# Design review: a minibinder against a Sutterellaceae hydrolase

The target is a HAD-superfamily subfamily IB hydrolase family protein from Sutterellaceae, possibly a single domain of it.

Target sequence: MKLAVFDLDHTLMPMDTSGSWVIWMTAASGLRLEPVLAAVRKFDADYDAGCLDIDEFMATQMQWLARFRRAHLERVREAFTKYWLAPNVPQASLDLVESHRAVGDVTAVCTATYSFASAPSARLFGVEHLLACRAETDERGEFTGRLAGRNSFGPSKIAYVKDFLATDTCRGLTAADVVFYSDSMVDMPLFNFVDAAGGTCVAVNASPELAAEADRRGWKKIATYTEEMLARAMIPAMGAQFYPEVFRHV

Starting binder sequence: RNKMMKLELNILIEESNLDDTDSLIKKFNSFMDFQSQYYGVDLGKDLEKLKKKFKKAMKKAKTPEEKKKVMEKTFKEFIKLMDKKDK

Folding the sequences together gives this model.
């Protein structure tokens, strides 16, 4: 019995689901996309320049979420799942998760995308365990605009996996029993942690740099989607304004 | 960038009802607006001129094949604008 840990974005799903969720939630609520897209470009530029302030990034995500009542967000998330996420689930990703479940492995998604936005994807793949940061709620369940605890980005994923290994679900498992799947050099801290413990590392849809690292390390490389699937996953973002029947379900 | 936009356009055309010209014009205009915003390229008045030219050409197109050709031609012009302004 092993613990299979999957990154979500560009590993199981052919998209950045946090970016897709921000676009969907903004458009479905009747707000203009331009300010959100401008902020996303700034954060992407900061990320590329090596100066992304992860706390500021997460705080902005929380503020975007807290603009709306929980009940509204629940309906918007249901429509997001049905009309954007579900149609873009790759069969190869489903097969990968099932290959672990069929042999009795524990499966978990570990993602930087906060749990309200990422939980639908975990359900679509039949993954029972979600290791993700959480948006803080008040006693009525409304979002406060703050993150509850630590982020789940990059090196912070190590603490999430360690905490999960310590639960009754993972009784008898250690880091040596982990199989970790990711597409990005951002996850090298978790890759290194798993590799050093004697676990298994798999590069999925790997960037050229991660693919080269996988070759140096002897890690398996796989693909879960094609360029066509990646392009198709962006179509709902382009058509939000002219698919009114989709947004009527919100 | 340009290769991915072409793939996305091909999918948009493939999944659209080519008999509904007004819907196609709206979808393709939204496609161009989104790509400009997504990549942060301000096309200004040049995009509005292209949209007017595109609308006129689509209204004249009689067959689905003719409409596809207008969209493909417009896409090539759009890419030239994107490449020019991105410098």
């Amino acid at each position: 019995m092993k613990l299979a840990v999957f990154d979500l974005d560009h590993t199981l799903m052919p998209m950045d689901t946090s970016g897709s969720w921000v676009i969907w939630m903004t458009a479905a609520s009747g707000l203009r996309l331009e300010p959100v897209l401008a902020a996303v470009r700034k954060f992407d530029a900061d990320y590329d320049a090596g100066c992304l302030d992860i706390d500021e990034f997460m705080a902005t995500q929380m503020q975007w979420l807290a603009r709306f009542r929980r009940a509204h967000l629940e309906r918007v998330r249901e429509a997001f799942t049905k009309y954007w996420l579900a149609p873009n689930v790759p069969q190869a990703s489903l097969d990968l998760v099932e290959s672990h479940r069929a042999v009795g492995d524990v499966t978990a998604v570990c993602t930087a995308t906060y749990s309200f936005a990422s939980a639908p994807s975990a359900r679509l793949f039949g993954v029972e365990h979600l290791l993700a940061c959480r948006a803080e709620t008040d006693e009525r369940g409304e979002f406060t605009g703050r993150l509850a605890g630590r982020n789940s980005f990059g090196p912070s994923k190590i603490a999430y996996v360690k905490d999960f290994l310590a639960t009754d679900t993972c009784r008898g498992l250690t880091a040596a029993d982990v199989v970790f799947y990711s597409d990005s050099m951002v996850d090298m801290p978790l890759f290194n942690f798993v590799d050093a413990a004697g676990g298994t590392c798999v590069a999925v849809n790997a960037s050229p740099e991660l693919a080269a690292e996988a070759d140096r390390r002897g890690w398996k490389k796989i693909a879960t989607y094609t360029e066509e699937m990646l392009a198709r996953a962006m179509i709902p973002a382009m058509g939000a304004q002219f698919y009114p029947e989709v947004f009527r379900h919100v | 960038r340009n290769k991915m936009m072409k793939l996305e356009l091909n999918i948009l055309i493939e999944e659209s009802n080519l008999d509904d010209t007004d819907s196609l014009i709206k979808k393709f205009n939204s496609f161009m607006d989104f790509q400009s915003q997504y990549y942060g390229v301000d096309l200004g008045k040049d995009l509005e001129k292209l949209k007017k030219k595109f609308k006129k050409a689509m209204k004249k197109a009689k067959t689905p094949e003719e409409k596809k050709k207008v969209m493909e031609k417009t896409f090539k012009e759009f890419i030239k604008l994107m490449d020019k302004k991105d410098k």

All structures and outcomes described here are computed predictions, unverified by measurement.

## Trial 1: M4L, E15D and K27A

The starting binder is the first template, the best design so far. Its M4 rests on target A231, its E15 forms a salt bridge with target R232, and its K27 lies against target F242. With M4L, E15D and K27A, predicted binding weakens sharply, and the template stays. No reliable bound structure emerges. Aspartate may be too short to reach the arginine well, but any of the three substitutions could be responsible.

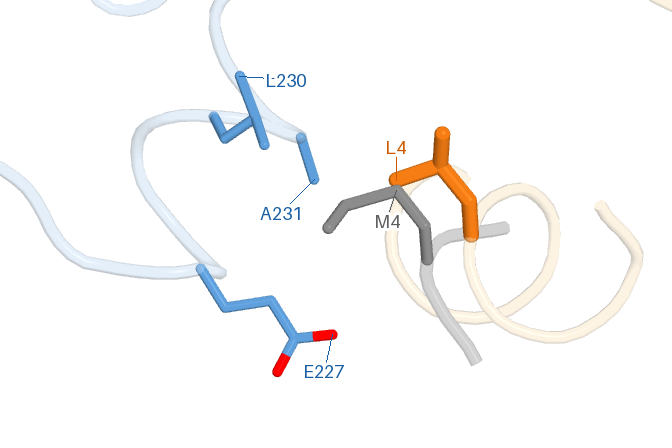
Binder M4L beside target E227, L230 and A231, with the old side chain gray, the new one orange and target residues blue. These views use one predicted model apiece and draw its polar contacts as dashes; the text follows the consensus of the predictions, so the two can differ.

## Trial 2: I11L and E14R

On binder helix 1, I11 nestles against target A231, R232 and I235, while E14 sits near the like-charged target E228. Applied to this binder, I11L with E14R is predicted to be detrimental to binding, and neither is kept. The variant cannot be placed with confidence. Arginine ought to relieve the repulsion, so leucine's different branching may be the cost, although neither substitution is tested alone.

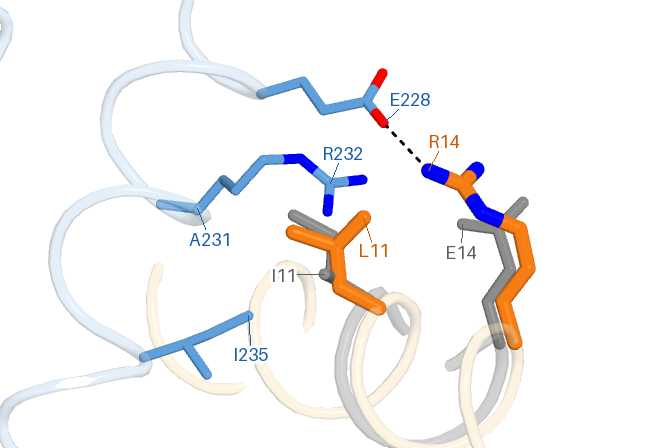
Binder I11L and E14R with target E228, A231, R232 and I235.

## Trial 3: E15Y

Tyrosine replaces binder E15, the salt-bridge partner of target R232. The E15Y form is predicted to grip the target far less tightly than the template and is set aside. Its position on the target is uncertain. Since nothing else changes, the likely cause is the loss of a negative charge facing the arginine.

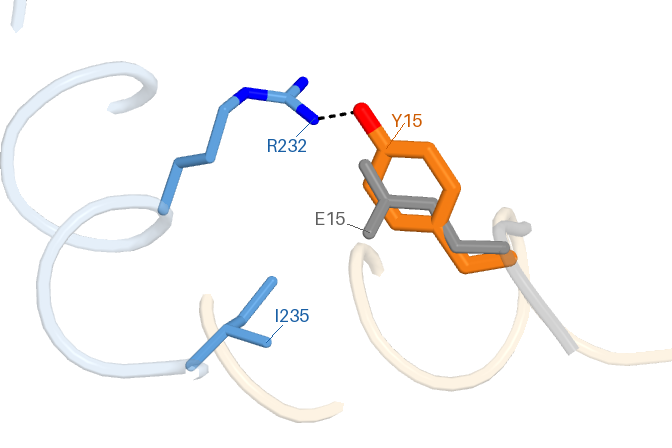
Binder E15Y with target R232 and I235.

## Trial 4: F34K

F34, on binder helix 2, lies against target M234, A237 and M238. In the modelled complex, F34K is a strongly affinity-reducing change, so the template stands. No dependable binding mode is found. Lysine probably pays heavily for bringing a charge onto this nonpolar patch, where it would shed water without gaining a partner.

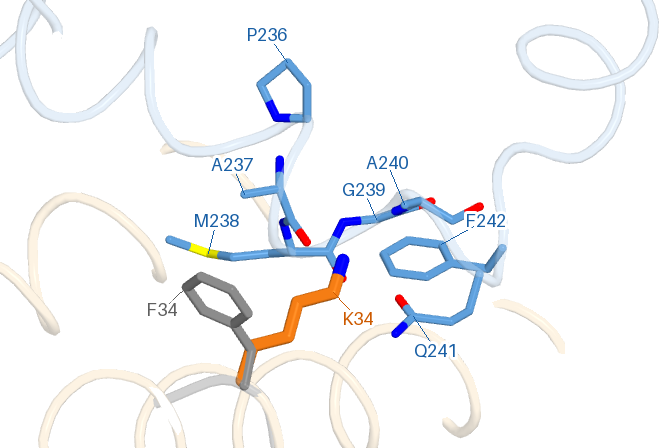
Binder F34K, laid onto the template's pose, with target residues P236 through F242.

## Trial 5: E8K and E15R

Two glutamates on binder helix 1 become positive: E8, which touches target A231 and M238, and E15, which pairs with target R232. Computed against the template, E8K with E15R is negative for binding, and both are dropped. The new contacts cannot be read reliably. Binder R15 would plausibly repel target R232, though the lysine may contribute too.

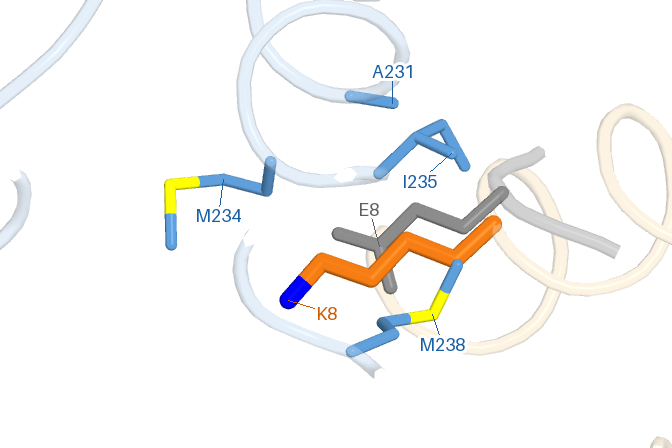
Binder E8K with target A231, M234, I235 and M238.

## Trial 6: E8Q and S30A

Binder E8 rests on target A231 and M238, while binder S30, on helix 2, only grazes that methionine. With E8Q and S30A, predicted binding improves, and this variant becomes the template.

Binder Q8 keeps the packing and adds a hydrogen bond to the backbone of target A231, a residue that binder L7 now touches too. Binder A30 brushes target M238 and F242. Unlike glutamate, glutamine can donate a hydrogen bond and brings no charge to a nonpolar surface. That may explain the gain, but the alanine's share cannot be separated.

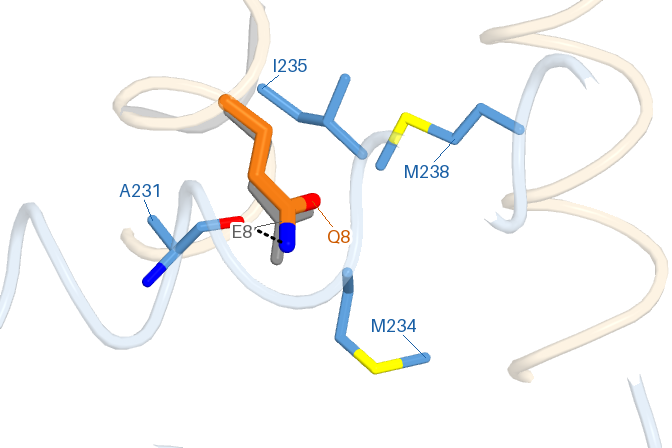
Binder E8Q with target A231, M234, I235 and M238.

## Trial 7: A30R and Q37E

On binder helix 2, A30 lightly touches target M238 and F242, and Q37 makes a backbone hydrogen bond with target R41. Applied together, A30R and Q37E are predicted to be detrimental to binding and are not carried forward.

Binder R30 leans on target F242, and binder E37 keeps the backbone bond while meeting target E34 and L37. Binder Y38 gains contacts with target L37 and R41. The added contact evidently does not pay, perhaps because the new glutamate lies beside an acidic target residue.

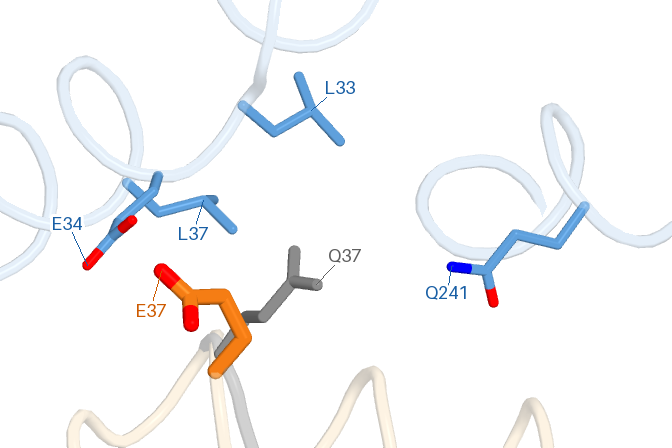
Binder Q37E with target L33, E34, L37 and Q241.

## Trial 8: E15Y

Tyrosine again replaces binder E15, which still pairs with target R232 in the template carrying Q8 and A30. The E15Y form is expected to grip the target far less tightly, and glutamate stays. The tyrosine makes only glancing contact with the arginine, which suggests that an aromatic ring is a poor substitute for the salt bridge.

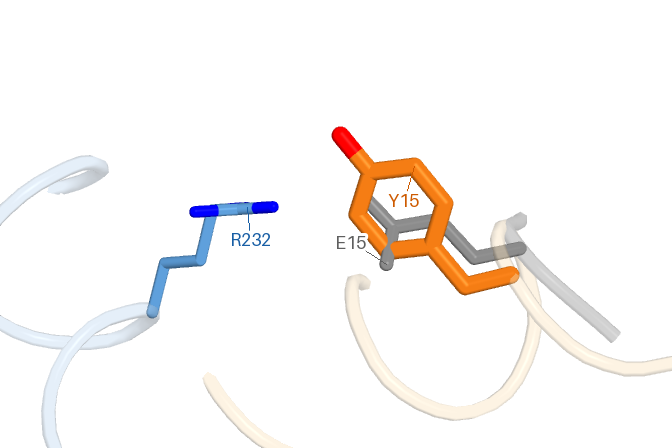
Binder E15Y with target R232.

## Trial 9: D22E, Q37E and K45G

Binder D22 on helix 2 and K45 on helix 3 have no lasting contact with the target, while binder Q37 has its backbone bond with target R41. In the modelled complex, the combination of D22E, Q37E and K45G is affinity-reducing, leaving the template unchanged.

Binder E22 and G45 remain off the interface. Binder E37 keeps the backbone bond but presses against the like-charged target E34. Repulsion is a plausible cause, and glycine may also destabilize its helix.

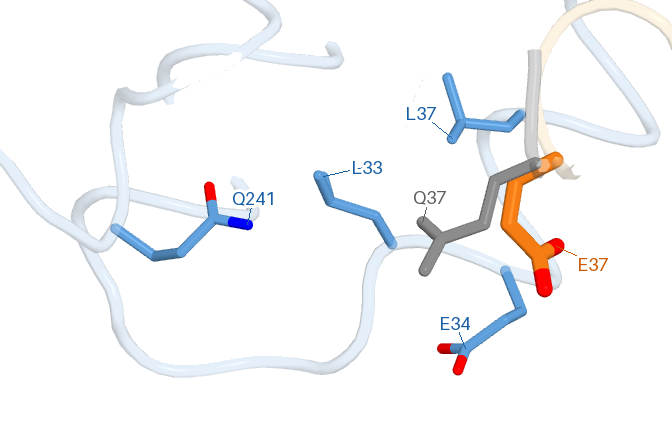
Binder Q37E near target L33, E34, L37 and Q241.

## Trial 10: F31I and Y39F

On binder helix 2, F31 sits against target M238 and Y39 skims target R41. Computed against the template, F31I with Y39F is negative for binding and is not adopted. Binder I31 touches target M238 and F242, binder F39 still skims the arginine, and binder A30 reaches target Q241. These contacts do not explain the loss.

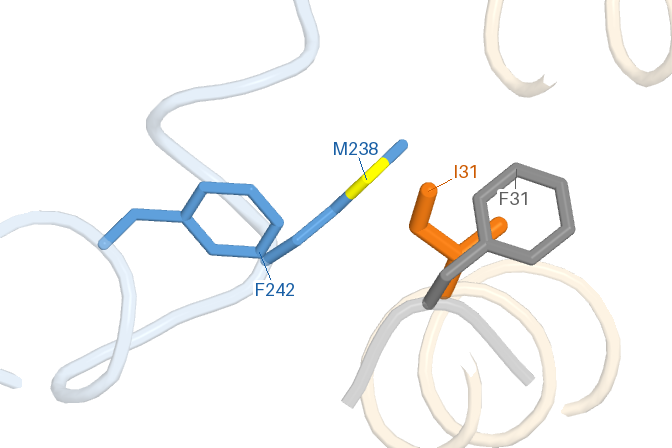
Binder F31I with target M238 and F242.

## Trial 11: D33W

D33, on binder helix 2, has no consistent partner on the target. With D33W, predicted binding improves, and the tryptophan joins the template. It lies across target L33, E34 and L37, and binder Q37 now also packs against target L37.

This single substitution earns the credit. The large ring probably helps by covering two leucines on a target helix, and removing a negative charge near target E34 may add to the benefit.

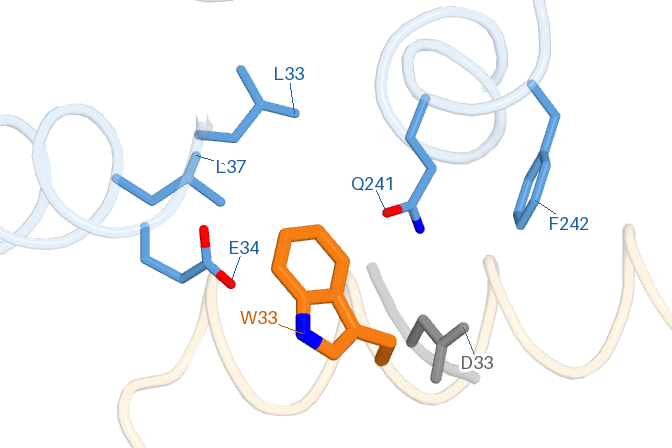
Binder D33W with target L33, E34, L37, Q241 and F242.

## Trial 12: E15Y, S23E and W33D

Binder E15 pairs with target R232, binder S23 on helix 2 is off the interface, and binder W33 covers target L33, E34 and L37. Applied together, E15Y, S23E and W33D are predicted to be highly detrimental to binding, so the template stands.

Binder Y15 rests on target R232 and hydrogen-bonds to it, while binder E23 and D33 merely brush target F242 and Q241, respectively. Losing both the salt bridge and the tryptophan's packing is the likely cause, in line with the single substitutions at those positions.

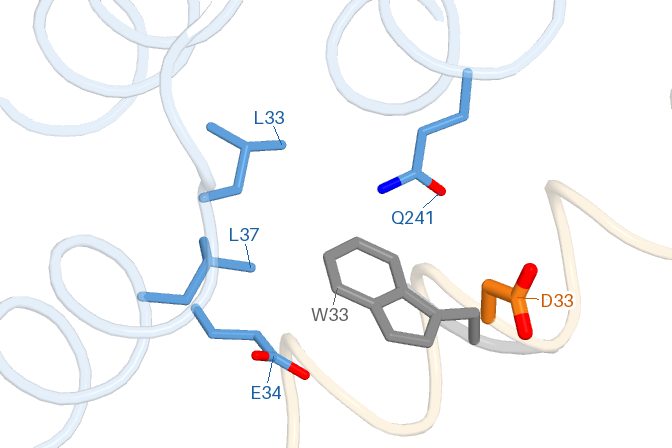
Binder W33D with target L33, E34, L37 and Q241.

## Trial 13: K27L

In this template, K27 on binder helix 2 makes no persistent target contact. The K27L form is predicted to grip the target less tightly, and lysine stays. Binder L27 settles against target Q241 and F242, while binder Q8 loses touch with target I235. The new packing may come at the expense of the fit elsewhere.

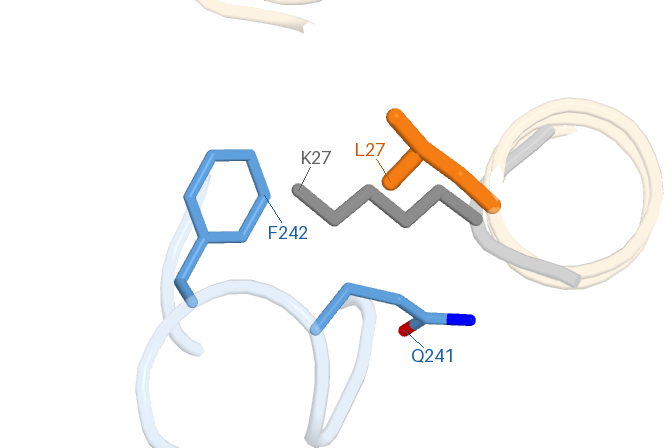
Binder K27L with target Q241 and F242.

## Trial 14: S23E, F34L and K67R

Binder F34 now lies against target L37, A237 and M238, while binder S23 and K67, the latter on helix 4, lack stable target contacts. In the modelled complex, the combination of S23E, F34L and K67R is affinity-enhancing, and all three enter the template.

The binding pose shifts. Binder L34 sits on target P236 and G239, binder E23 grazes target Y243 and P244, and binder R67 stays off the interface. Binder M4 trades target L230 for M234, binder Q8 trades target I235 and M238 for A237, and binder K26 gains target Y243. The smaller, still nonpolar leucine may permit this new seating, but its effect is not isolated.

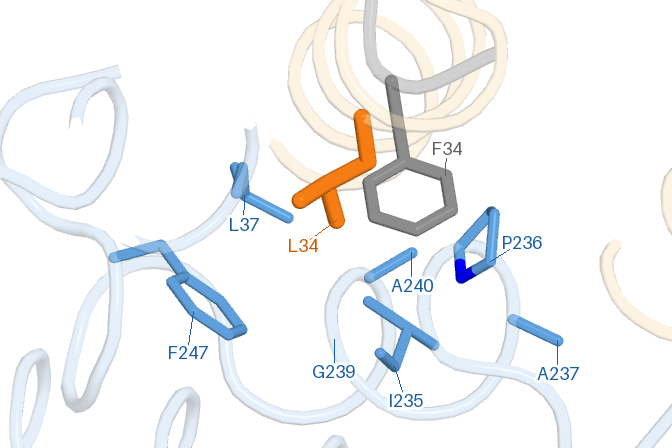
Binder F34L with target L37, I235, P236, A237, G239, A240 and F247.

## Trial 15: Q8A, W33D and L34F

Binder Q8 hydrogen-bonds to the backbone of target A231 and touches target A237. Binder W33 spans target L33, E34, L37 and V250, and binder L34 meets target P236 and G239. Computed against the template, Q8A with W33D and L34F is strongly negative for binding, and none is kept.

There is no trustworthy bound structure to inspect. Losing the tryptophan probably matters, but removing the glutamine's amide and restoring the bulkier phenylalanine could each add to the loss.

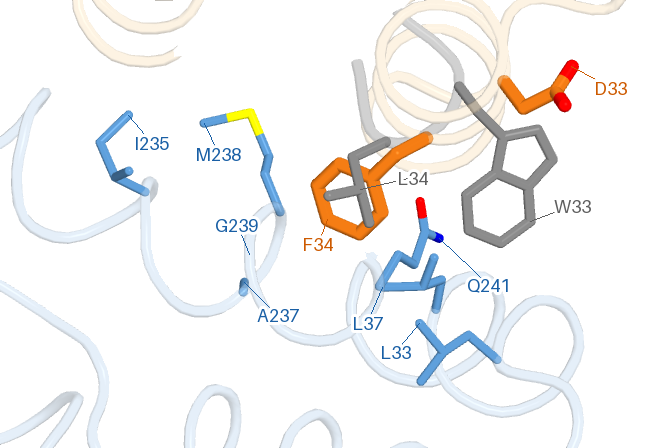
Binder L34F and W33D with target L33, L37, I235, A237, M238, G239 and Q241.

## Trial 16: L7Q, I11N and L34Y

Binder L7 contacts target E227 and A231, binder I11 contacts target A231 and R232, and binder L34 rests on target P236 and G239. With L7Q, I11N and L34Y, predicted binding weakens greatly, and the template is retained. The binder's placement is unresolved. Two polar amides likely spoil the nonpolar face of helix 1, and tyrosine may be too large or polar for the leucine's site.

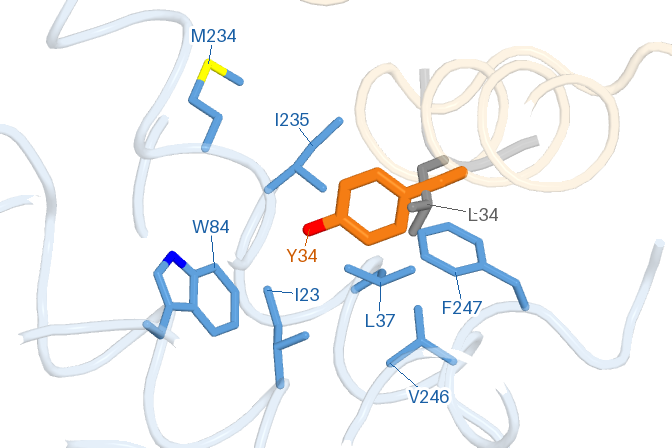
Binder L34Y with target I23, L37, W84, M234, I235, V246 and F247.

## Trial 17: K27L

In the current template, binder K27 lightly touches target A240, Q241 and Y243. Applied to this binder, K27L is predicted to be highly detrimental to binding and is discarded.

Binder L27 lies against target F242, and the pose moves. Binder Q8 swaps target A237 for I235, and binder K26 and A30 both lose target Y243. As in trial 13, leucine seems to gain a local contact while disturbing more useful ones.

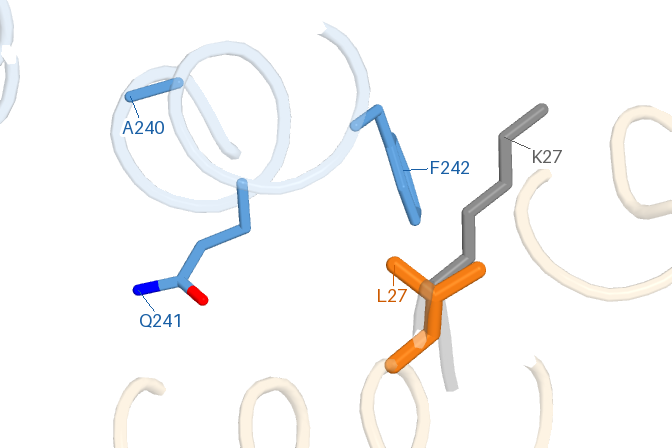
Binder K27L with target A240, Q241 and F242.

## Trial 18: W33D and G40K

Binder W33 covers target L33, E34, L37 and V250, while G40, in a binder loop, just reaches target R41. The form carrying W33D and G40K is predicted to grip the target far less tightly, so the template stays. No convincing complex emerges. Removing the tryptophan is a likely cause, though lysine could also repel target R41 or strain a loop suited to glycine.

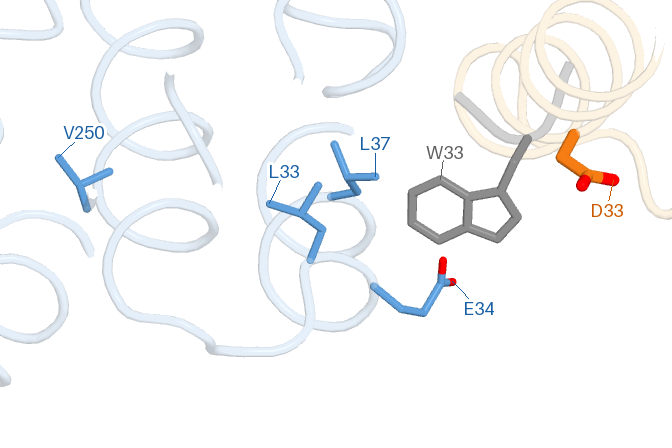
Binder W33D with target L33, E34, L37 and V250.

## The resulting design and what the target favors

The best design comes from trial 14. It carries E8Q, S23E, S30A, D33W, F34L and K67R, has a confidently modelled interface, and is predicted to bind far better than the starting binder.

Final binder sequence: RNKMMKLQLNILIEESNLDDTDELIKKFNAFMWLQSQYYGVDLGKDLEKLKKKFKKAMKKAKTPEERKKVMEKTFKEFIKLMDKKDK

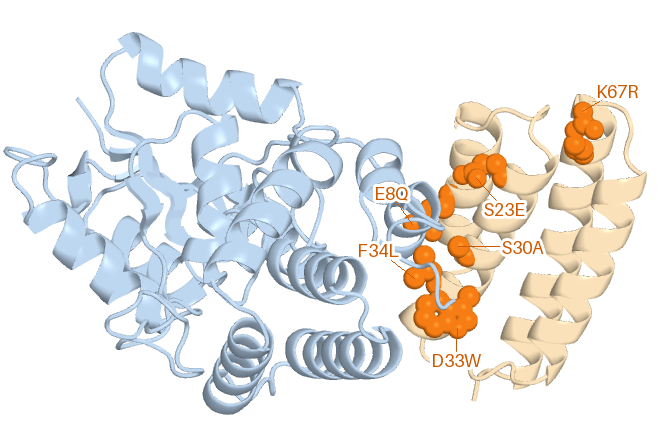
The whole final complex, with the target pale blue, the binder pale orange and side chains that differ from the start as orange spheres.

On binder helix 1, the predictions favor glutamate at position 15 to pair with target R232. They also favor nonpolar M4, L7 and I11 around target A231, with glutamine at position 8 bonding to that residue's backbone, although this evidence comes from combined substitutions.

On binder helix 2, the clearest preference is tryptophan at position 33, over target L33, E34, L37 and V250. Position 34 appears to need a nonpolar side chain, with leucine on target P236 and G239 in the best design. Binder F31, Q35 and Y38 pack along the target stretch from M234 to A240, binder K26 and A30 meet target Y243, and neutral binder Q37 engages target L37 and R41.

In the binder, the predictions argue against tyrosine at 15, leucine at 27, aspartate at 33, lysine at 34 and, less certainly, glutamate at 37. Added contact alone is a poor guide, since several variants touch more of the target yet are predicted to bind less well.